Designing a nanobody against the Nocardia tail terminator

Target, the tail terminator from Nocardia (possibly one domain of it): MPLPPYPEFDEVMRALLADIAPVVTFESDQIEPPYIYVTRVGGREDGVADNPVIDVEYVAATRAESKQLKTAGQERIRNAGNTAPGGFLIDVAEETSGGQYIPPQNRELRGVTATVRLSYRRPRA

Starting nanobody, numbered sequentially along its chain: EVQLVESGGRLVRTGGSLRLSCAASGFTFSDYSMGWFRQAPGKEREVVAAITKIGGTPTHASFVKGRFTISRDNAKNTVYLQMNSLKPEDTAVYYCAASGSGGWWYEKDYSYWGQGTQVTVSS

Folding the sequences together gives this model.
């Protein structure tokens, strides 16, 4: 039987963060805050795991609210290593940088960014 | 055995208000994110609003900003869409949907769908 494919990074991120706010992969959708925008910006599969590097933007109507989203998201990431949220076998989860403000596409929006590294395995057969 | 039943759709005048309800059964309601979608004739179905499971954080499409409000009542297994300041462009079949997965904004995230309720906004 063929090995199942690695999960998509956005499916894993949704399993980790979706009860905080919608996790989206494309900001061109007409969505009102709050939401969490995720983009895979690096990483590779190494035969044992997929190891994405993910930019995460926590977007809310105010800077204070975006910081609250980021704090909740950081806690989820901090606790995700060696767990299986949604059945996705996560070996490593860490925030590698954070707390940066990036002007959003819309000036009324307030985003706080972080970079997250995950390592997760194929689903069990 | 999962069922989502929308109600409340009807004809209303421009500027009017309407509240849609969706009664859910066959699953543990508080464990599911809920969404309202709409489809006008000849158009693709589009998300209107969604609300997370437990604790219920609402999110809305920009085209309904300030006019529509999604809410949920976990004790009644019901999700609502309050629609104010209705426009003819809001004319569509409105669908209730439920997601047990991690996603709740995209149509692909939703596994269970109601049959829809028609909203018609006249000038």
């Amino acid at each position: 039987m063929p090995l199942p494919p690695y999960p998509e990074f956005d499916e894993v991120m949704r399993a980790l963060l979706a009860d905080i706010a919608p996790v989206v992969t494309f900001e061109s959708d007409q969505i009102e805050p709050p939401y969490i925008y995720v983009t895979r910006v690096g990483g590779r599969e190494d035969g044992v795991a997929d190891n994405p590097v993910i930019d995460v933007e926590y977007v809310a109507a105010t800077r204070a609210e975006s910081k609250q989203l980021k704090t909740a998201g950081q806690e989820r990431i901090r606790n995700a290593g060696n767990t299986a949220p949604g059945g996705f076998l996560i070996d490593v989860a860490e925030e590698t940088s954070g707390g940066q403000y990036i002007p959003p596409q819309n000036r009324e929006l307030r985003g706080v960014t972080a970079t997250v590294r995950l390592s997760y395995r194929r689903p069990r057969a | 055995e999962v069922q989502l039943v929308e109600s409340g759709g009807r004809l209303v005048r421009t500027g009017g208000s309407l509240r849609l309800s969706c009664a859910a059964s066959g699953f543990t309601f508080s464990d599911y994110s809920m969404g309202w979608f709409r489809q006008a004739p000849g158009k693709e179905r589009e998300v209107v609003a969604a609300i997370t499971k437990i604790g219920g954080t609402p999110t809305h499409a920009s085209f309904v900003k300030g006019r529509f409000t999604i809410s949920r009542d976990n004790a009644k297994n019901t999700v609502y869409l309050q629609m104010n300041s209705l426009k003819p462009e809001d004319t569509a079949v409105y669908y209730c949907a439920a997601s047990g997965s991690g996603g709740w904004w995209y149509e692909k995230d939703y596994s269970y769908w109601g049959q829809g309720t028609q909203v018609t906004v006249s000038s």

All structures and changes in binding described here were predicted by computer, and none was measured in an experiment.

1. The first variant carried Y106K in the nanobody's CDR3, and computed binding went down from the starting design, which served as the baseline. The tyrosine had rested against target V24 and hydrogen bonded to the backbone of target T25. No reliable binding pose emerged with lysine, whose flexible, charged side chain was probably a poor substitute for a ring beside a valine.

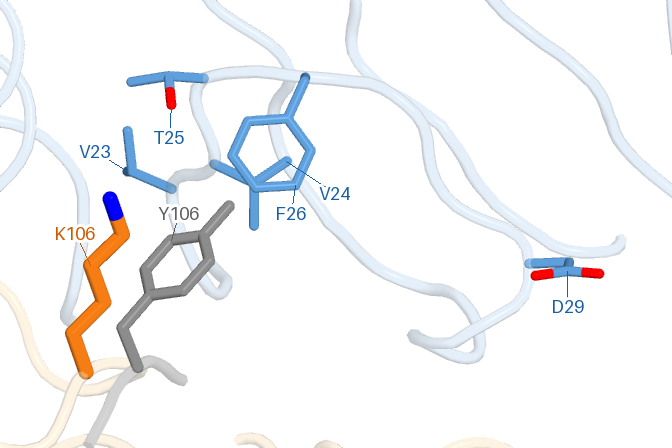
Y106K near target V24 and T25, with the old side chain in gray, the new one in orange and target residues in blue. Only one of the repeated predictions is pictured each time, with dashes for its possible hydrogen bonds; the discussion ignores those that don't recur across predictions.

2. W105L, one position earlier in CDR3, was expected to reduce affinity. In the baseline, the tryptophan covered a hydrophobic patch formed by target P22, V24 and I31. The leucine variant could not be placed on the target with confidence. Leucine is also hydrophobic, but it may have been too small to span the patch.

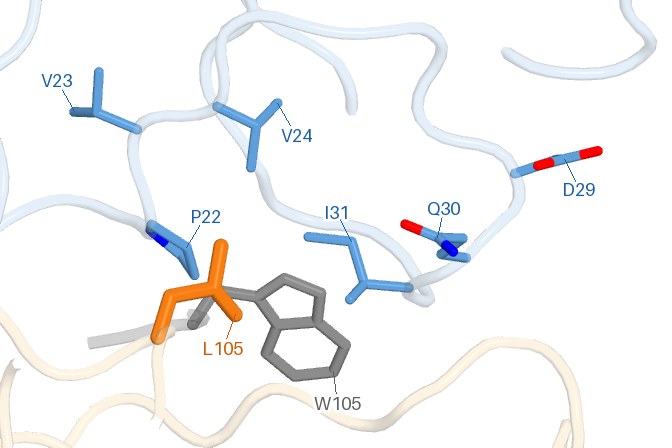
W105L with target P22, V24 and I31.

3. With D109S in CDR3, computed binding fell. The aspartate had formed a salt bridge with target R14, which a neutral serine cannot do. The variant's pose was uncertain, but losing this charge pair was a plausible cause.

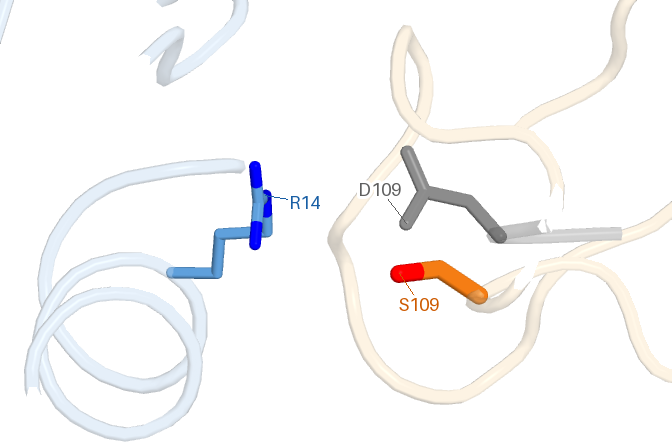
D109S beside target R14.

4. The replacement W105Q lowered predicted affinity. It put a polar amide where the indole ring had met target P22, V24 and I31, and no dependable complex was obtained. Those nonpolar side chains offer an amide no hydrogen bonds, so glutamine probably suited them poorly.

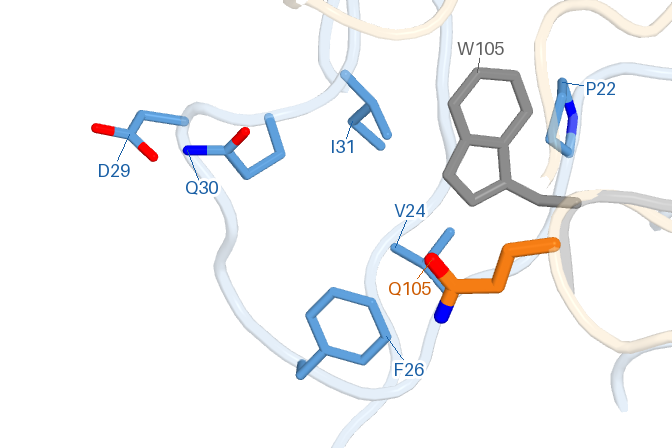
W105Q among target P22, V24, F26 and I31.

5. Y106P came next, and computed binding dropped. Proline has neither the reach nor the hydroxyl of the tyrosine that had contacted target V24 and the T25 backbone. It also restricts the backbone and might have reshaped CDR3, although the modelled complex was too uncertain to show this.

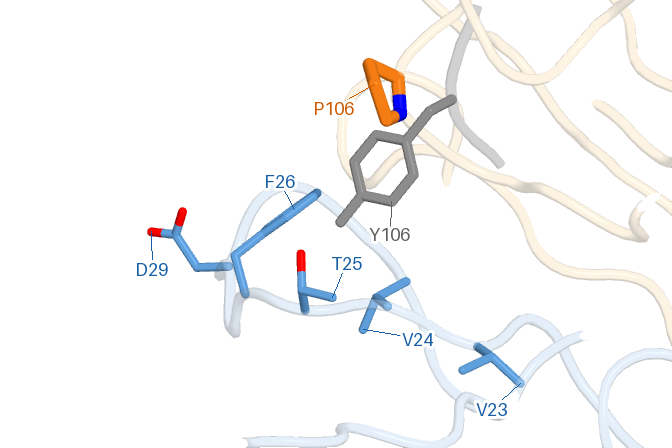
Y106P alongside target V23, V24 and T25.

6. The W105F variant was expected to bind more weakly than the baseline. Phenylalanine kept an aromatic ring at the position that had faced target P22, V24 and I31, yet it gave no trustworthy pose. Together with the leucine and glutamine results, this suggested that the size or shape of tryptophan's double ring mattered.

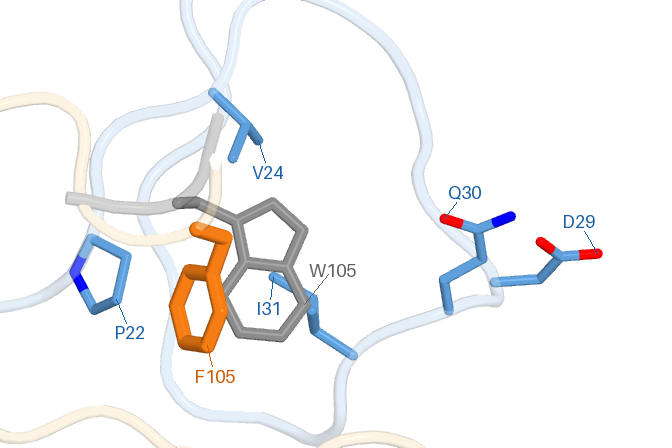
W105F near target P22, V24 and I31.

7. In CDR2, P58L sent computed binding down. The proline had only grazed target P34, and the leucine variant had no well-defined pose, so direct contacts did not explain the result. Proline's rigidity may have helped position its neighbors, nanobody T57 and T59, which both lay against the target.

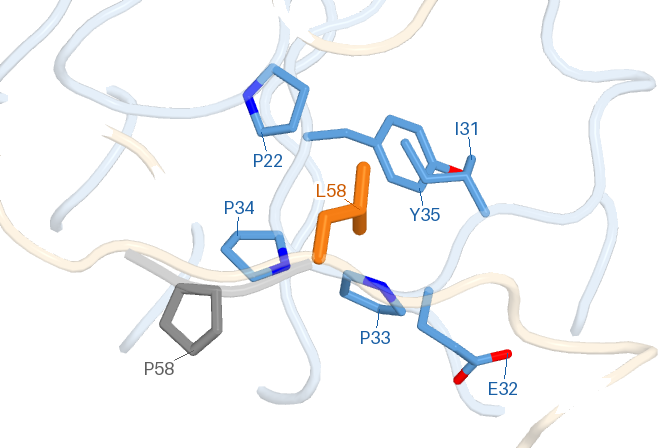
P58L laid onto the baseline's pose, near target P33, P34 and Y35.

8. The adjacent CDR2 replacement T59M was expected to reduce affinity. Threonine had nestled against target P22 and I31 while hydrogen bonding to the backbone of target P34. How the methionine variant would sit remained unclear. Its longer side chain, which lacks a hydroxyl, perhaps fitted this partly polar site less well.

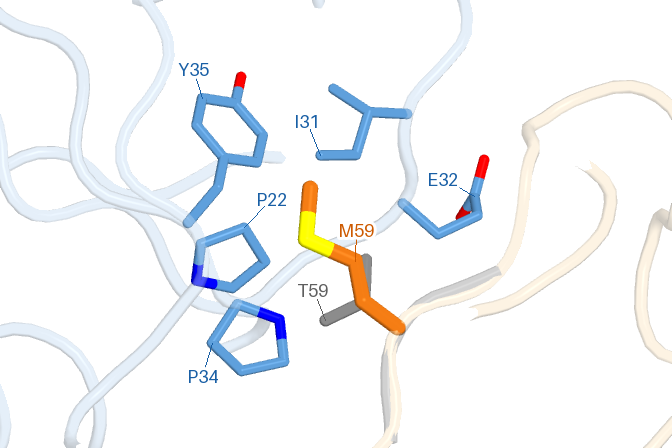
T59M laid onto the baseline's pose, near target P22, I31 and P34.

9. Computed binding declined with Y106T, and the prediction did not settle on a credible pose. Threonine retained a hydroxyl but held it much closer to the backbone. It was probably too short to reproduce the tyrosine's contacts with target V24 and T25.

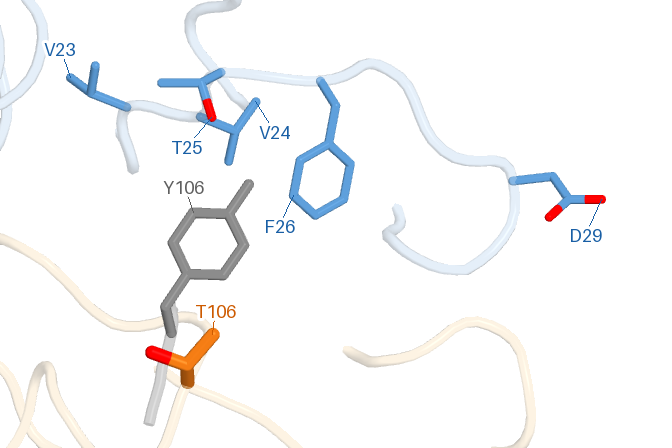
Y106T with target V24, T25 and F26.

10. G102T in CDR3 left computed binding about the same. The glycine had scarcely reached target A18, whereas threonine leaned on R14 and A15 in the target's helix. The added contact brought no clear predicted benefit, so the baseline kept its glycine.

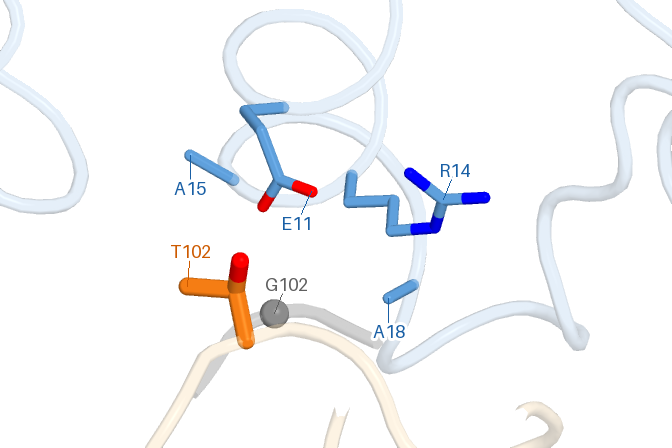
G102T beside target E11, R14, A15 and A18.

11. Y106N weakened predicted binding. Asparagine can form hydrogen bonds, as tyrosine had with the target T25 backbone, but it offers little nonpolar surface to target V24. Its own contacts could not be read reliably. All the replacements at this position had removed the aromatic ring, making that loss a likely common cause.

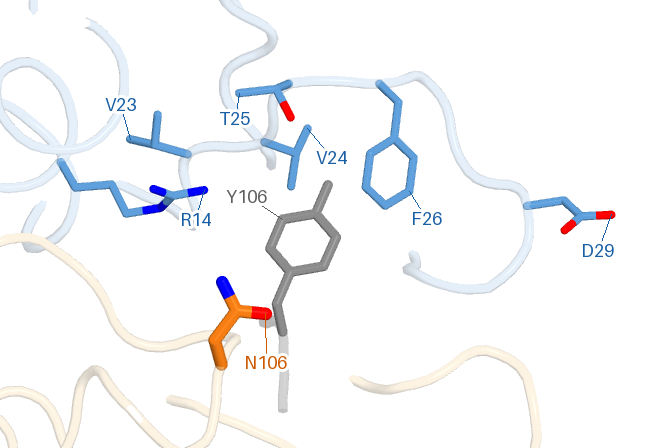
Y106N near target R14, V24 and T25.

12. The CDR2 replacement T52N was expected to enhance affinity. Threonine had only brushed target A18 and D19, while asparagine made a hydrogen bond to the D19 backbone. Its amide extends farther than threonine's hydroxyl, which probably let it reach the loop just beyond the target's helix. This variant became the baseline.

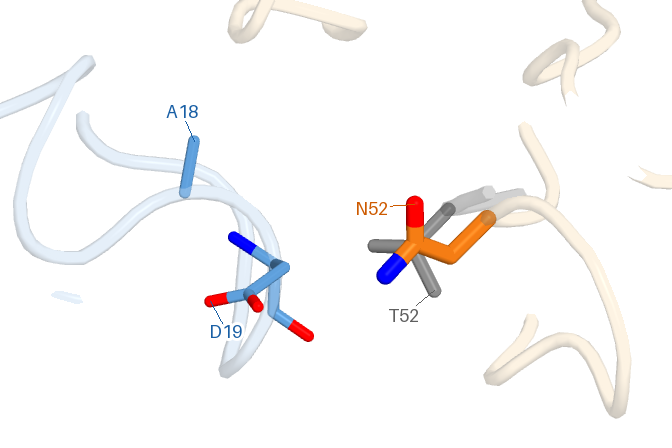
T52N with target A18 and D19.

13. Adding G103Q in CDR3 to the new baseline brought computed binding down. The glycine had made marginal contact with target R14, and glutamine packed against that residue without forming a hydrogen bond. Meanwhile, nanobody W105 lost its contact with target V24. In this setting the larger side chain may have shifted the loop for too little return, and the baseline stayed unchanged.

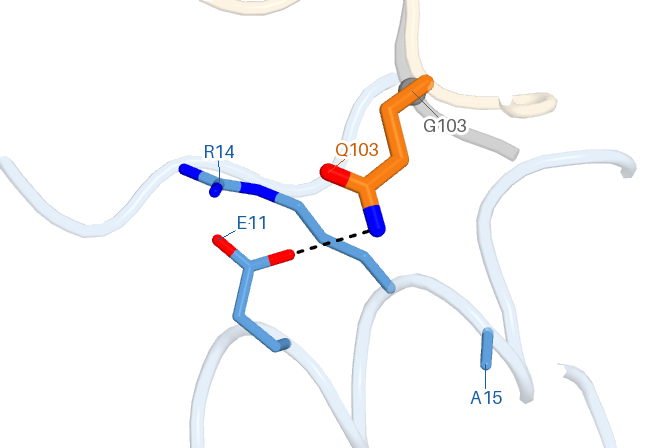
G103Q beside target E11, R14 and A15.

14. One variant combined I54T in CDR2 with K108R and S111D in CDR3, and computed binding went up. Nanobody K108 had sat near the like charge of target R14. Arginine remained close to R14 but also formed a salt bridge with target D10. Nanobody positions 54 and 111 made no lasting target contact before or after, while nanobody T57 gained a hydrogen bond to the target I20 backbone and contact with target A21. The salt bridge may have helped, but no single replacement could be credited. All three joined T52N in the baseline.

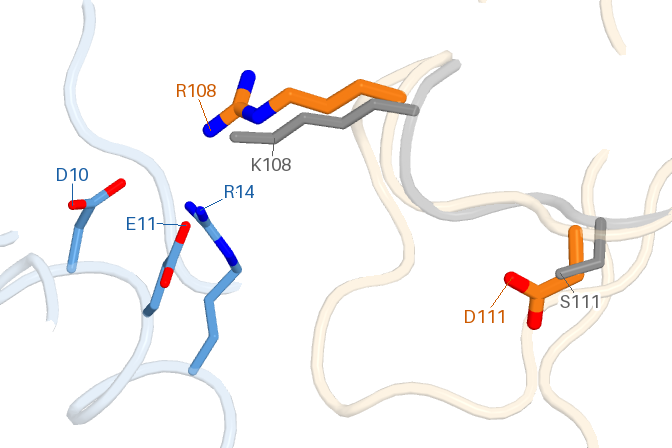
K108R and S111D with target D10, E11 and R14.

15. Reversing a nanobody charge with R108E was expected to reduce affinity. The arginine's salt bridge with target D10 disappeared, and glutamate found no steady partner, even with the positive target R14 nearby. The acidic target residues D10 and E11 may have made this spot unfavorable for another negative charge. Arginine was retained.

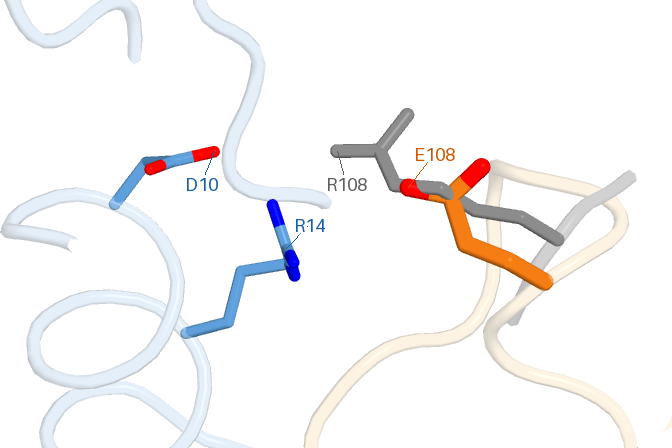
Nanobody R108E with target D10 and R14.

16. T54S made no appreciable difference to computed binding. The threonine had no persistent contact with the target, and serine merely skimmed target D19. Exchanging small hydroxyl side chains at the edge of the interface seemed to matter little, and T54 stayed in the baseline.

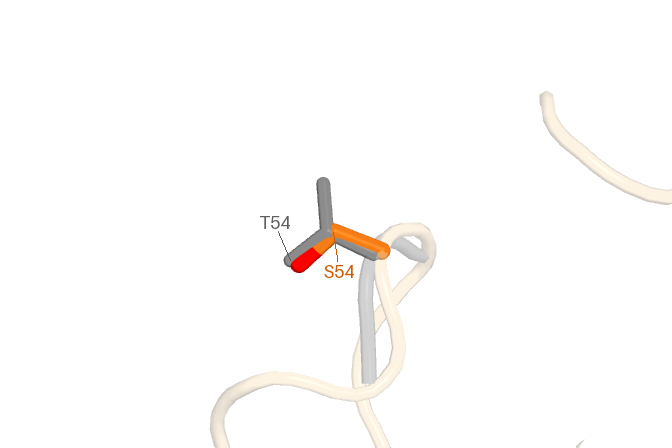
T54S, with no target residue close enough to be drawn.

17. With K53Y in CDR2, computed binding went down sharply. Both lysine and tyrosine lay against target D19, but in the variant nanobody T59 lost its hydrogen bond to the target P34 backbone. Removing a positive charge beside an aspartate probably hurt, and the bulky ring may have displaced CDR2. The contacts alone did not account for so large a drop, and lysine was kept.

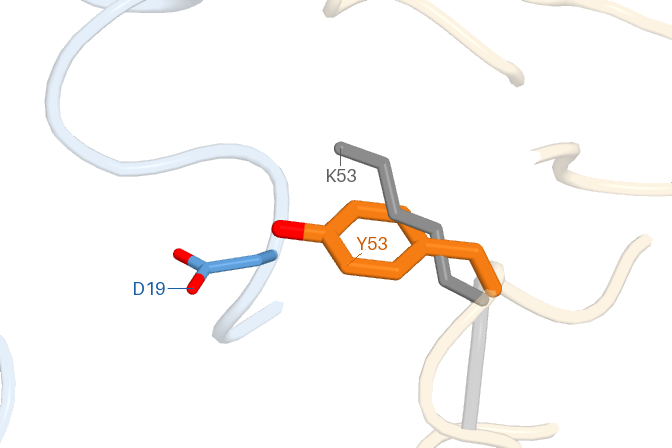
K53Y beside target D19.

18. G103Q was tried again, now on the baseline carrying T52N, I54T, K108R and S111D, and it was expected to enhance affinity. Where glycine had hardly met target R14, glutamine hydrogen bonded to the backbones of target R14, A21 and V23 and to the R14 side chain. It also packed against R14 and V23. Target D19 gained a salt bridge with nanobody K53, a backbone-to-backbone hydrogen bond with nanobody G102 and contact with nanobody W104. In exchange, nanobody N52, T57 and T59 lost their hydrogen bonds to the target backbone. The replacements added since variant 13 presumably let the loop settle where the amide, both a donor and an acceptor, could find partners. This variant became the baseline.

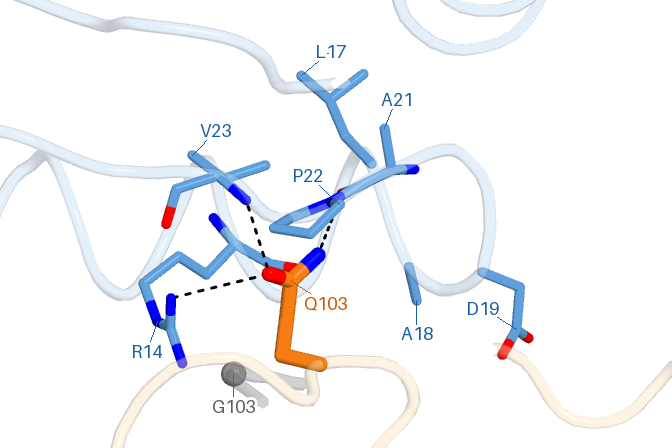
G103Q among target R14, A18, D19, A21 and V23.

The best design was variant 18, carrying T52N, I54T, G103Q, K108R and S111D. Its computed binding was far better than that of the starting nanobody, although its interface was predicted with only moderate confidence.

Final nanobody: EVQLVESGGRLVRTGGSLRLSCAASGFTFSDYSMGWFRQAPGKEREVVAAINKTGGTPTHASFVKGRFTISRDNAKNTVYLQMNSLKPEDTAVYYCAASGSGQWWYERDYDYWGQGTQVTVSS

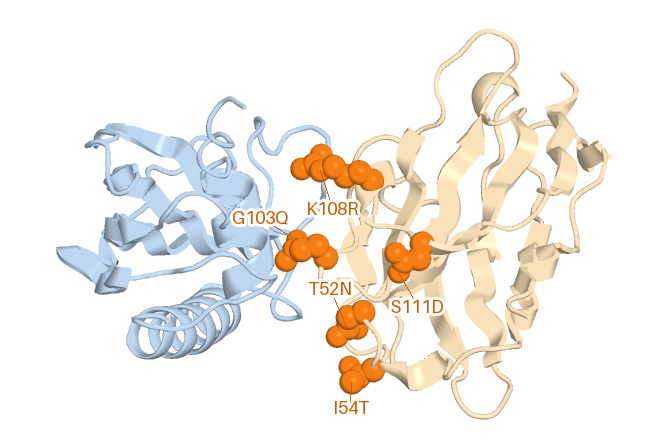
The whole final complex, with the target in pale blue, the nanobody in pale orange and the side chains that differ from the start as orange spheres.

Against this target, the predictions favored large aromatic side chains in CDR3 over the nonpolar loop surface. In the final model, nanobody W104 lay against target D19, A21 and P22, nanobody W105 against target I31, and nanobody Y106 against target R14 and V24. Every replacement of W105 or Y106 lowered computed binding, even phenylalanine at 105. In CDR2, proline was preferred over leucine at 58, and a compact threonine over methionine at 59. Framework residues H60, S62 and K65 engaged the target's Q30 to E32 stretch, with K65 forming salt bridges to target E32 and E108. These framework residues and W104 were never varied, so their importance rested on modelled contacts alone.

Around that core, the predictions favored complementary charges: nanobody K53 for target D19, nanobody D109 for target R14, and nanobody R108 for target D10 or, in the final model, E11. They argued against removing or reversing those charges, most strongly against tyrosine at 53. Amides able to reach the target backbone were also favored, depending on their surroundings. Nanobody N52 raised computed binding when introduced, though its hydrogen bond was later lost, and nanobody Q103 did so only in the background where it found hydrogen bonding partners.